# Recognition of a basic surface on a bacterial ribosome-associated protein

The starting design was an antibody Fv seated against a lysine- and arginine-rich face of its target, a bacterial ribosome-associated protein. All structures and changes in binding described here were predicted by computation, and none was observed experimentally.

Target: MSEFTLNSGDEYIELYKVLKAEGMTSAGAEAKHAIAEGLVLVNNEVETRKRKKLLPGDLVSFNGETVKIVAAQ

Starting design: VH: QVQLVQSGAEVKKPGASVKVSCKASGYTFTYYDIEWVRQAPRQGLEWMGEIDFAIGDTRLNQKFKDRVTMTRDTSTSTVYMELSSLRSEDTAVYYCARLRLVKGLDYWGQGTLVTVSS VL: DIVMTQTPLSLSVTPGQPASISCRSSQSLVEDDDDSELYWYLHKPGQPPQLLIYEVSNRASGVPDRFSGSGSGTDFTLKISRVEAEDVGVYYCMQATTPPYTFGGGTKVEIK

The two are predicted to dock like this:
Amino acid sequence: MSEFTLNSGDEYIELYKVLKAEGMTSAGAEAKHAIAEGLVLVNNEVETRKRKKLLPGDLVSFNGETVKIVAAQ
Amino acid sequence: QVQLVQSGAEVKKPGASVKVSCKASGYTFTYYDIEWVRQAPRQGLEWMGEIDFAIGDTRLNQKFKDRVTMTRDTSTSTVYMELSSLRSEDTAVYYCARLRLVKGLDYWGQGTLVTVSS
Amino acid sequence: DIVMTQTPLSLSVTPGQPASISCRSSQSLVEDDDDSELYWYLHKPGQPPQLLIYEVSNRASGVPDRFSGSGSGTDFTLKISRVEAEDVGVYYCMQATTPPYTFGGGTKVEIK
């Protein structure tokens, strides 16, 4: 399980940006469509909003891979 | 079928508050935000903000942030928009609408006329 | 805030003739290599607004093919190839790229 570390000063990151930054999708349009089709889980539940705010402790799953959001040090 | 049904028209005096309801049916509420959009007479559409139905989190247009409150009641599948400190310029038709990723505002309520007059 | 500027403010069109509506944003709607979230709505008298076009150029379900959208970056266009009586109303563009979501000022289309 990979970790995504929030940038210093950020309280959250939007879901589609995590998918792109972690290489779970290759482009923002791919991330948007995966989310719209119900293929992305947040905390093991289908999430259909690309701008869903992800906080430290949240889990993002797509295509068999899972990423945990963690706070900046 | 997807429906958004709003509360009826209201007449208010300056300084009062109004609370408009929007009851959703026919879809899985936790997948979509509800947007609030208003239109004053002879003016265009203006986005007021949105509410996450599942957890009650909101994003508000800064123009209204101090005067607007959005809430929801999951047991009745209803969202509410309350606008306080009403002025005559707040006379408008207020709409709720469902935001669907990619597709936009695909279903709209019938609108609620709020008239602010002394 | 992204300002959306529509021109013209109104059109008076002979039935069967084309119409063209321009929408210009104050900054690019291309963000993070995503498709531009630019929408067109028709607001007919006595009805709530209805979605016509999503993501610049895609027609919503049930929208006739005489409606088409185009554009990129900051400049967008809605075209009606042959205006019919049922097309009367006020047309709005909207951006949903960055909150606050913003609408153009509207273009009233009416029949001569």
């Amino acid at each position: 399980m990979s970790e995504f570390t929030l940038n210093s000063g950020d309280e959250y990151i939007e879901l589609y940006k995590v998918l792109k930054a972690e290489g779970m999708t290759s482009a923002g349009a791919e991330a948007k469509h995966a989310i719209a089709e119900g293929l992305v889980l947040v905390n093991n539940e289908v999430e259909t909003r690309k701008r869903k705010k992800l906080l430290p402790g949240d889990l993002v799953s797509f295509n068999g891979e899972t990423v945990k959001i963690v706070a900046a040090q | 079928q997807v429906q958004l049904v709003q509360s009826g028209a209201e007449v208010k005096k300056p300084g009062a508050s109004v609370k408009v309801s929007c009851k959703a049916s026919g879809y899985t509420f936790t997948y979509y935000d509800i947007e609030w959009v208003r239109q004053a007479p002879r003016q265009g559409l203006e986005w007021m903000g949105e509410i996450d139905f599942a957890i009650g989190d909101t994003r508000l247009n800064q123009k209204f942030k101090d005067r607007v409150t959005m809430t929801r009641d999951t047991s009745t599948s209803t969202v509410y928009m309350e606008l306080s400190s009403l002025r005559s310029e707040d006379t408008a038709v207020y709409y709720c609408a469902r935001l669907r990723l990619v597709k936009g505002l695909d279903y709209w309520g019938q609108g609620t006329l709020v008239t602010v007059s002394s | 805030d992204i300002v959306m500027t529509q021109t013209p403010l109104s059109l008076s069109v002979t039935p069967g003739q084309p119409a063209s509506i321009s929408c210009r944003s104050s900054q690019s709607l291309v963000e993070d290599d995503d498709d531009s979230e630019l929408y067109w709505y028709l607001h007919k008298p006595g009805q709530p607004p209805q979605l016509l076009i999503y993501e610049v150029s895609n027609r919503a379900s049930g929208v006739p093919d005489r409606f088409s959208g185009s554009g990129s970056g900051t400049d967008f266009t809605l075209k009606i190839s042959r205006v019919e009586a049922e097309d009367v109303g006020v047309y709005y563009c909207m951006q949903a790229t960055t909150p606050p979501y913003t609408f153009g000022g509207g273009t009233k289309v009416e029949i001569k």

Binder residues carry the prefix H: or L: for the heavy or light chain, and target residues carry none. Numbering is sequential along each chain.

The heavy chain met the target loop around Arg49 with carboxylates: H:Asp33 paired with Arg49, H:Asp52 with Arg49 and Lys52, and H:Asp57 with Lys53. H:Arg59 reached Glu14, while H:Leu101 and H:Val102 lay against the helix bearing Lys32. Acidic light-chain residues, mostly in CDR-L1, engaged Lys20, Lys32, Lys50 and Arg51. Each mutant was compared with the parent sequence, meaning the best design up to that point.

## 1. H:Thr30 to Tyr and H:Leu101 to Phe

Changing H:Thr30 to Tyr and H:Leu101 to Phe gave a mutant that scored below the parent sequence. H:Thr30 had only grazed Arg49, whereas H:Leu101, in CDR-H3, had nestled among Lys32, Ile35, Ala36 and Lys50. A phenyl ring may have fitted that space poorly, but the mutant could not be placed reliably, and neither change was tested alone.

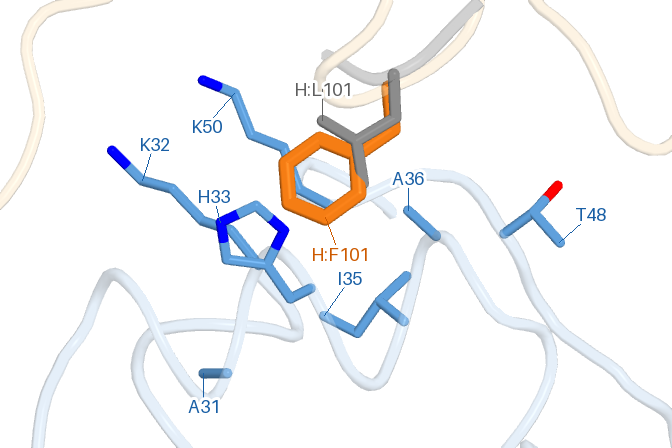
H:Leu101 to Phe, with the old side chain gray, the new one orange, and target residues including Lys32, Ile35, Ala36 and Lys50 blue. Throughout, dashed lines are the polar contacts of just the one model drawn; only those that persist from model to model count as bonds in the text.

## 2. H:Thr58 to Tyr

The change of H:Thr58 to Tyr ranked lower than the parent sequence. This CDR-H2 threonine had made only marginal contact with Lys53. With no dependable model of the bound mutant, the contacts did not explain the loss.

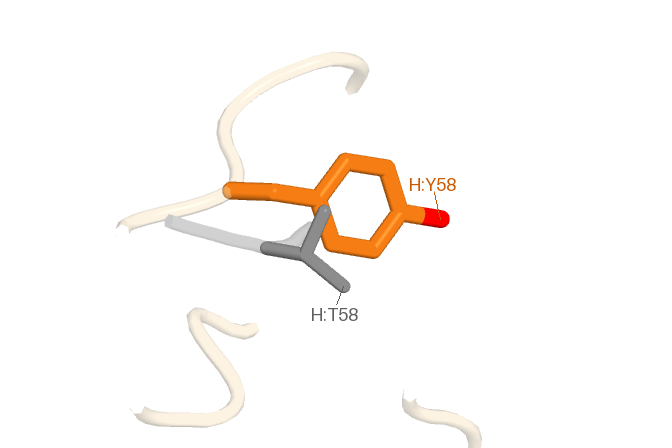
H:Thr58 to Tyr, with no target residue near enough to be drawn.

## 3. H:Tyr31 to Met

With H:Tyr31 changed to Met, the design scored about level with the parent sequence, which was retained. In CDR-H1, methionine preserved the packing and backbone hydrogen bond with Thr48 but gave up contact with Val46. Elsewhere, L:Asp32 exchanged its hydrogen bond to Tyr16 for a salt bridge with Lys20. The aromatic ring appeared dispensable.

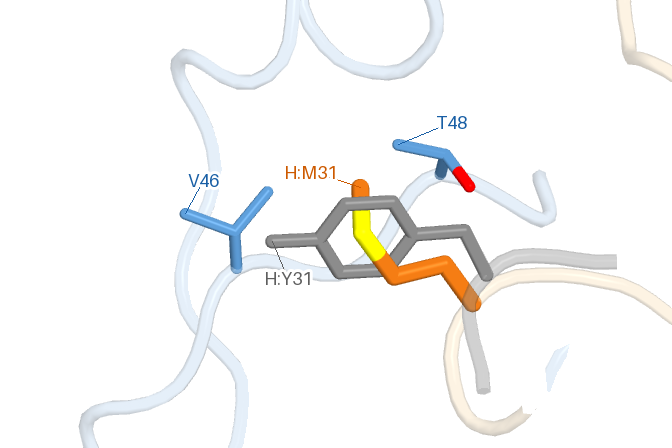
H:Tyr31 to Met, beside target Val46 and Thr48.

## 4. H:Tyr31 to Lys

The H:Tyr31 to Lys mutant ranked lower than the parent sequence. Tyrosine had rested against Val46 and Thr48, and lysine's contacts were uncertain. Since methionine had been tolerated, removal of the ring seemed an insufficient explanation.

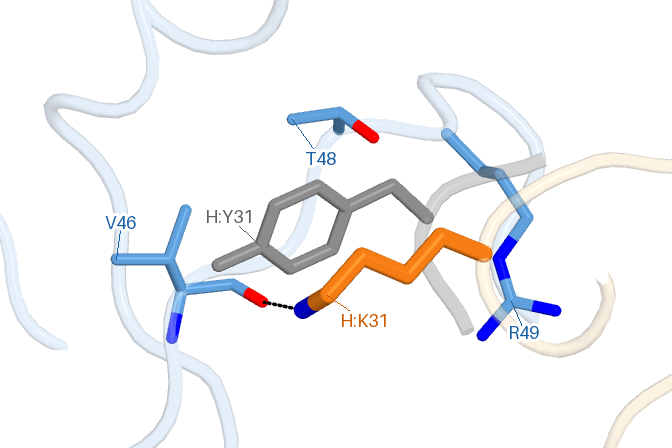
H:Tyr31 to Lys, near target Val46, Thr48 and Arg49.

## 5. L:Glu37 to Gly

Changing L:Glu37 to Gly left the design scoring far below the parent sequence. The glutamate had bridged Lys32 on the target helix and Lys50 in the neighbouring loop. Although the mutant's placement was unresolved, it probably suffered from losing a carboxylate between those positive charges, and glycine may also have loosened CDR-L1.

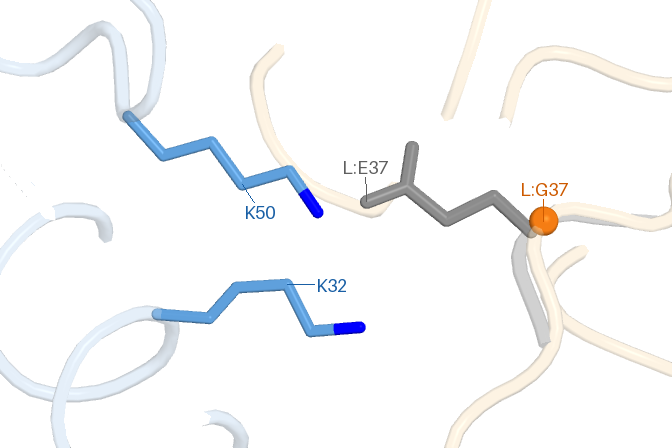
L:Glu37 to Gly, laid onto the parent's pose beside target Lys32 and Lys50.

## 6. H:Arg59 to Asn

The mutant carrying H:Arg59 to Asn scored below the parent sequence. Despite lying near the like charge of Lys53, arginine had formed a salt bridge with Glu14 and a hydrogen bond to the Arg51 backbone. Short, neutral asparagine probably could not replace these, though no trustworthy bound structure emerged.

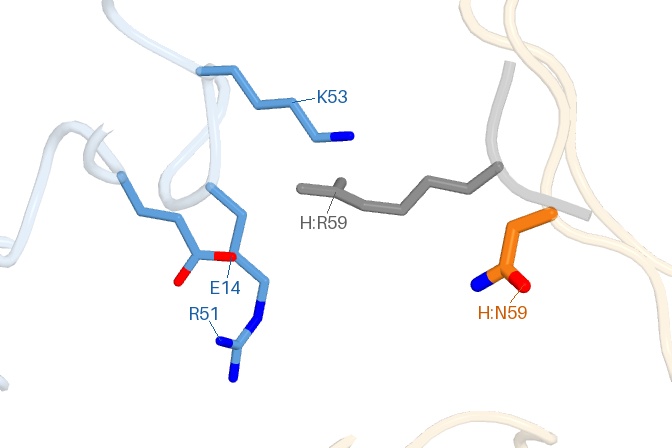
H:Arg59 to Asn, with target Glu14, Arg51 and Lys53.

## 7. H:Asp57 to Tyr

A lower rank followed the change of H:Asp57 to Tyr. In the parent sequence, this CDR-H2 aspartate had paired with Lys53. Where tyrosine settled was unclear, but a neutral ring could not supply that salt bridge, a plausible cause of the decline.

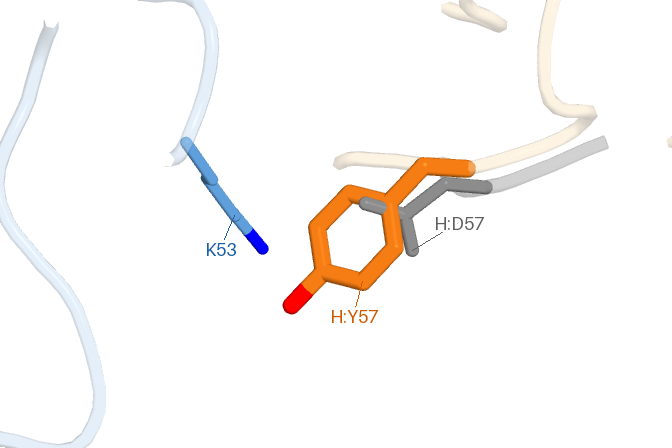
H:Asp57 to Tyr, superimposed on the parent's pose near target Lys53.

## 8. H:Tyr31 to Phe

Changing H:Tyr31 to Phe produced a mutant that scored below the parent sequence. Only a hydroxyl was removed from the side chain that had covered Val46 and Thr48, and the hydrogen bond to Thr48 had come from the backbone. Methionine had managed without a hydroxyl, so this result, which came with an uncertain geometry, remained unexplained.

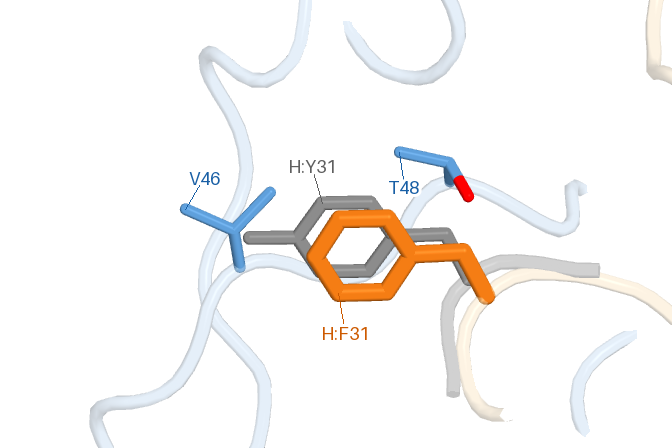
H:Tyr31 to Phe, alongside target Val46 and Thr48.

## 9. H:Tyr31 to Asn and L:Asp32 to Asn

Together, H:Tyr31 to Asn and L:Asp32 to Asn ranked lower than the parent sequence. The first shortened the side chain facing Val46 and Thr48. The second neutralized a residue that had hydrogen-bonded to Tyr16 and, through its backbone, to Lys20. Either could have been responsible, and the new contacts could not be assigned.

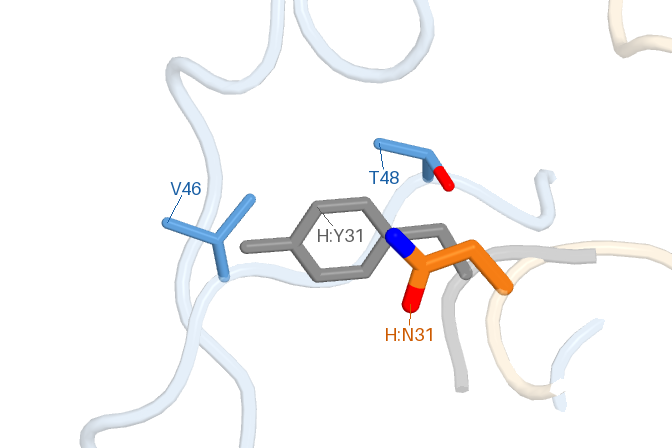
H:Tyr31 to Asn, next to target Val46 and Thr48.

## 10. H:Leu101 to Glu and L:Tyr101 to Glu

The mutant combining H:Leu101 to Glu with L:Tyr101 to Glu scored below the parent sequence. Leucine had made nonpolar contact with Ile35 and Ala36, while the tyrosine had merely brushed Arg51. Burying a carboxylate against nonpolar groups can be costly even on a basic target, but paired changes and a doubtful complex left that explanation tentative.

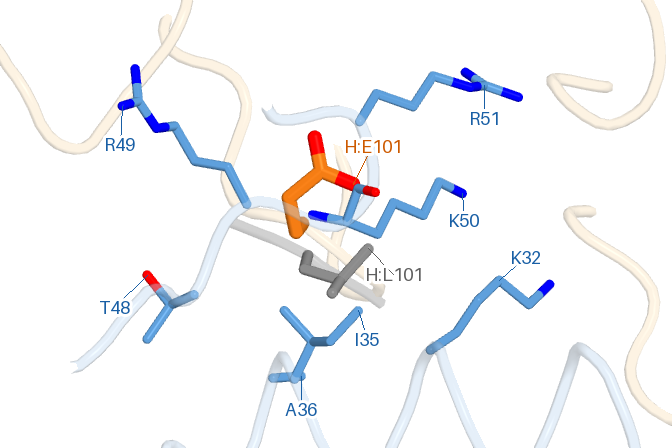
H:Leu101 to Glu, among target residues including Lys32, Ile35, Ala36 and Lys50.

## 11. H:Arg59 to Asp and L:Asp32 to Tyr

With H:Arg59 changed to Asp and L:Asp32 to Tyr, the design ranked lower than the parent sequence. The former reversed the charge facing Glu14, and the latter replaced a small acid beside Tyr16 and Lys20 with a bulky ring. Repulsion and crowding were both plausible, and no reliable model distinguished them.

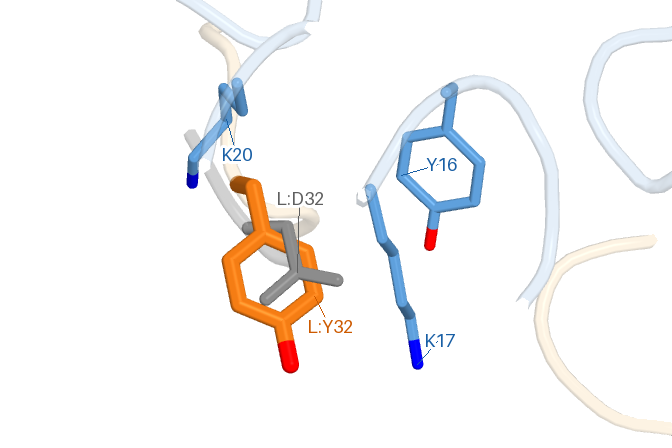
L:Asp32 to Tyr, overlaid on the parent's pose with target Tyr16, Lys17 and Lys20.

## 12. H:Thr30 to Asp and H:Arg59 to Asn

The pairing of H:Thr30 to Asp with H:Arg59 to Asn scored below the parent sequence. An acid at H:30 might have attracted nearby Arg49, but the binding mode was undetermined. Asparagine at H:59 had already ranked lower alone, so losing the links to Glu14 and Arg51 could have sufficed.

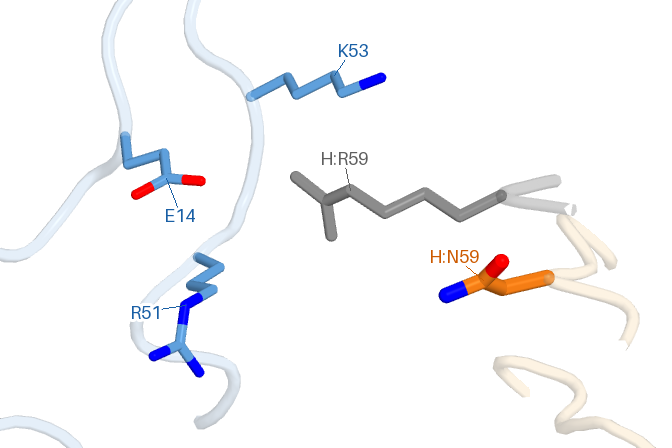
H:Arg59 to Asn, shown near target Glu14, Arg51 and Lys53.

## 13. H:Asp57 to Gln

The H:Asp57 to Gln mutant ranked far lower than the parent sequence, which was still the starting design. Glutamine, like tyrosine, lacked the charge that had paired with Lys53, suggesting that polarity alone was not enough. Its contacts were too uncertain to explain why it fared so much worse.

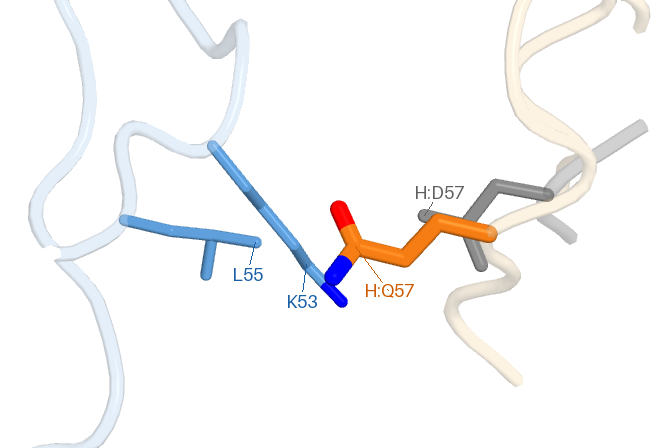
H:Asp57 to Gln, beside target Lys53 and Leu55.

## 14. H:Tyr31 to Arg and H:Ile55 to Arg

Changing H:Tyr31 to Arg and H:Ile55 to Arg gave a mutant that scored above the parent sequence and replaced it. H:Arg31 kept the contact with Val46 and the backbone hydrogen bond to Thr48. Where isoleucine had scarcely reached Lys52, H:Arg55 formed a salt bridge with Asp58, lay against Leu55 and hydrogen-bonded to the Lys53 backbone, although it approached the like charge of Lys52.

In the light chain, L:Asp32 traded its hydrogen bonds to Tyr16 and Lys20 for a salt bridge with Lys20, and L:Asp33 lost its bridge to that lysine. The reach of H:Arg55 offered a plausible reason for the gain, but neither arginine was tested separately.

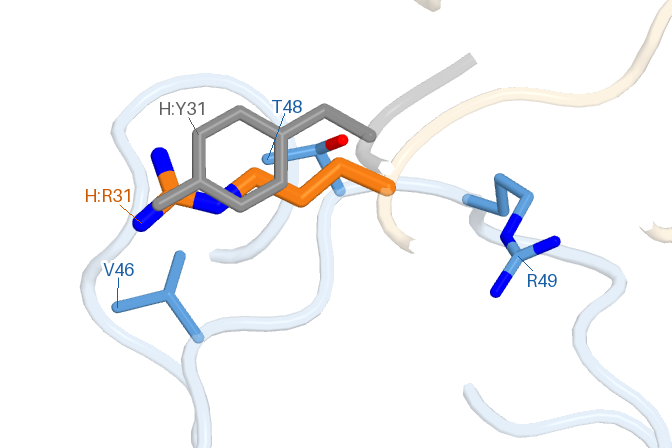
H:Tyr31 to Arg, with target Val46, Thr48 and Arg49.

## 15. L:Pro99 to Gln

The change of L:Pro99 to Gln left the rank essentially unmoved and was not carried forward. This CDR-L3 proline had leaned on Arg51, whereas glutamine made no persistent target contact. The proline's packing therefore seemed to contribute little.

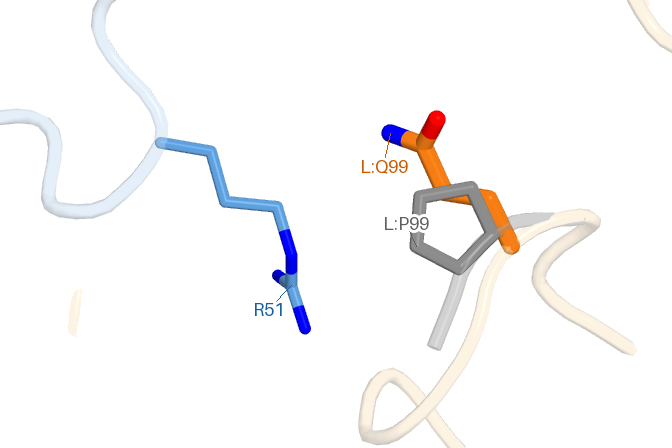
L:Pro99 to Gln, near target Arg51.

## 16. H:Ala54 to Ser and L:Pro99 to Tyr

The mutant with H:Ala54 to Ser and L:Pro99 to Tyr ranked higher and became the parent sequence. Alanine had lacked a steady partner, but serine hydrogen-bonded to Arg49 and Lys52. Tyrosine took over proline's contact with Arg51. Elsewhere, H:Asp57 gained packing against Lys53, L:Asp34 a salt bridge with Lys50, and L:Ala96 a backbone hydrogen bond to Arg51. Either the small hydroxyl or the broad ring, a common partner for arginine, could have helped.

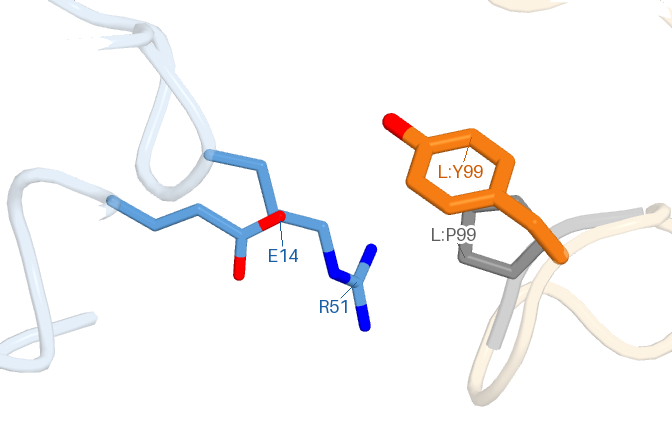
L:Pro99 to Tyr, with target Glu14 and Arg51.

## 17. H:Phe53 to Pro

The H:Phe53 to Pro mutant scored above the parent sequence, and the change was kept. Both residues only skimmed Arg49. H:Arg31 and H:Leu101 gained contact with Thr48, while H:Asp57 lost its packing against Lys53. Hydrogen bonds between H:Ser54 and Arg49 and between L:Asp33 and the Gly28 backbone also disappeared. Proline may have stiffened CDR-H2 in a useful shape, but its direct contacts did not explain the gain.

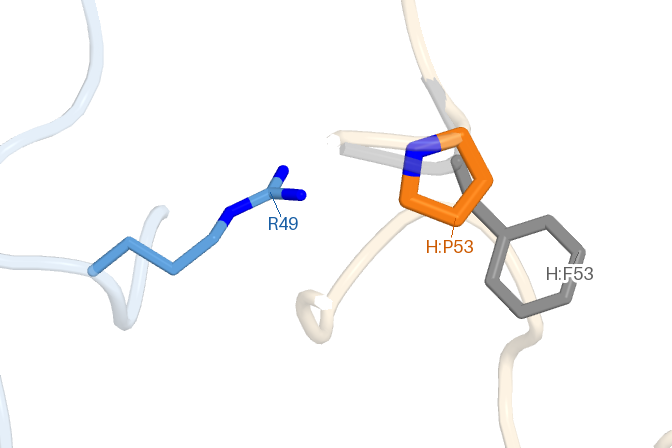
H:Phe53 to Pro, beside target Arg49.

## The final design and the target's preferences

The best design overall carried H:Tyr31 to Arg, H:Phe53 to Pro, H:Ala54 to Ser, H:Ile55 to Arg and L:Pro99 to Tyr. It ranked far higher than the start, and its interface was predicted with confidence.

Final design: VH: QVQLVQSGAEVKKPGASVKVSCKASGYTFTRYDIEWVRQAPRQGLEWMGEIDPSRGDTRLNQKFKDRVTMTRDTSTSTVYMELSSLRSEDTAVYYCARLRLVKGLDYWGQGTLVTVSS VL: DIVMTQTPLSLSVTPGQPASISCRSSQSLVEDDDDSELYWYLHKPGQPPQLLIYEVSNRASGVPDRFSGSGSGTDFTLKISRVEAEDVGVYYCMQATTYPYTFGGGTKVEIK

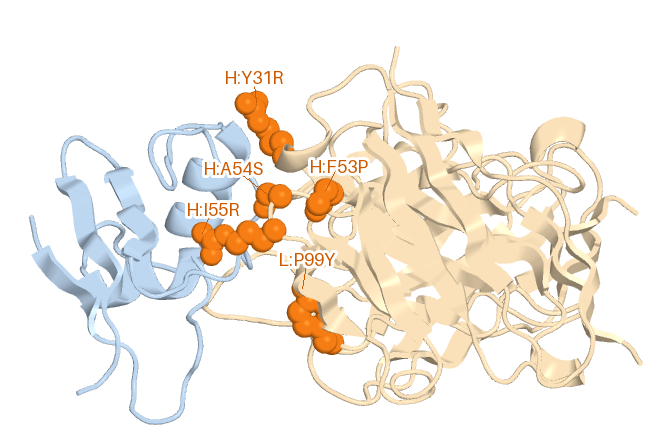
The whole final complex, with the target pale blue, the binder pale orange and the side chains that differ from the start as orange spheres.

The predictions favored carboxylates facing the target's basic residues. In the final complex, H:Asp33 and H:Asp52 held Arg49, L:Glu31 and L:Glu37 held Lys50 and Arg51, L:Asp34 and L:Glu55 met Lys32, and L:Asp32 met Lys20. Aspartate was also preferred at H:57, although its salt bridge was absent from the final model. Arginine suited positions within reach of a target acid, with H:59 facing Glu14 and H:55 facing Asp58, while leucine at H:101 covered the nonpolar patch at Ile35 and Ala36.

Around this core, the predictions favored proline at H:53 and, as parts of paired changes, serine at H:54, tyrosine at L:99 and arginine at H:31, a position that followed no simple rule. They disfavored lysine or phenylalanine at H:31, tyrosine at H:58, shortening H:Arg59, and the combinations that put a ring or an acid at H:101. The changes most to be avoided, judged by predicted binding, were L:Glu37 to Gly and H:Asp57 to Gln, each of which removed a carboxylate that had paired with a target lysine.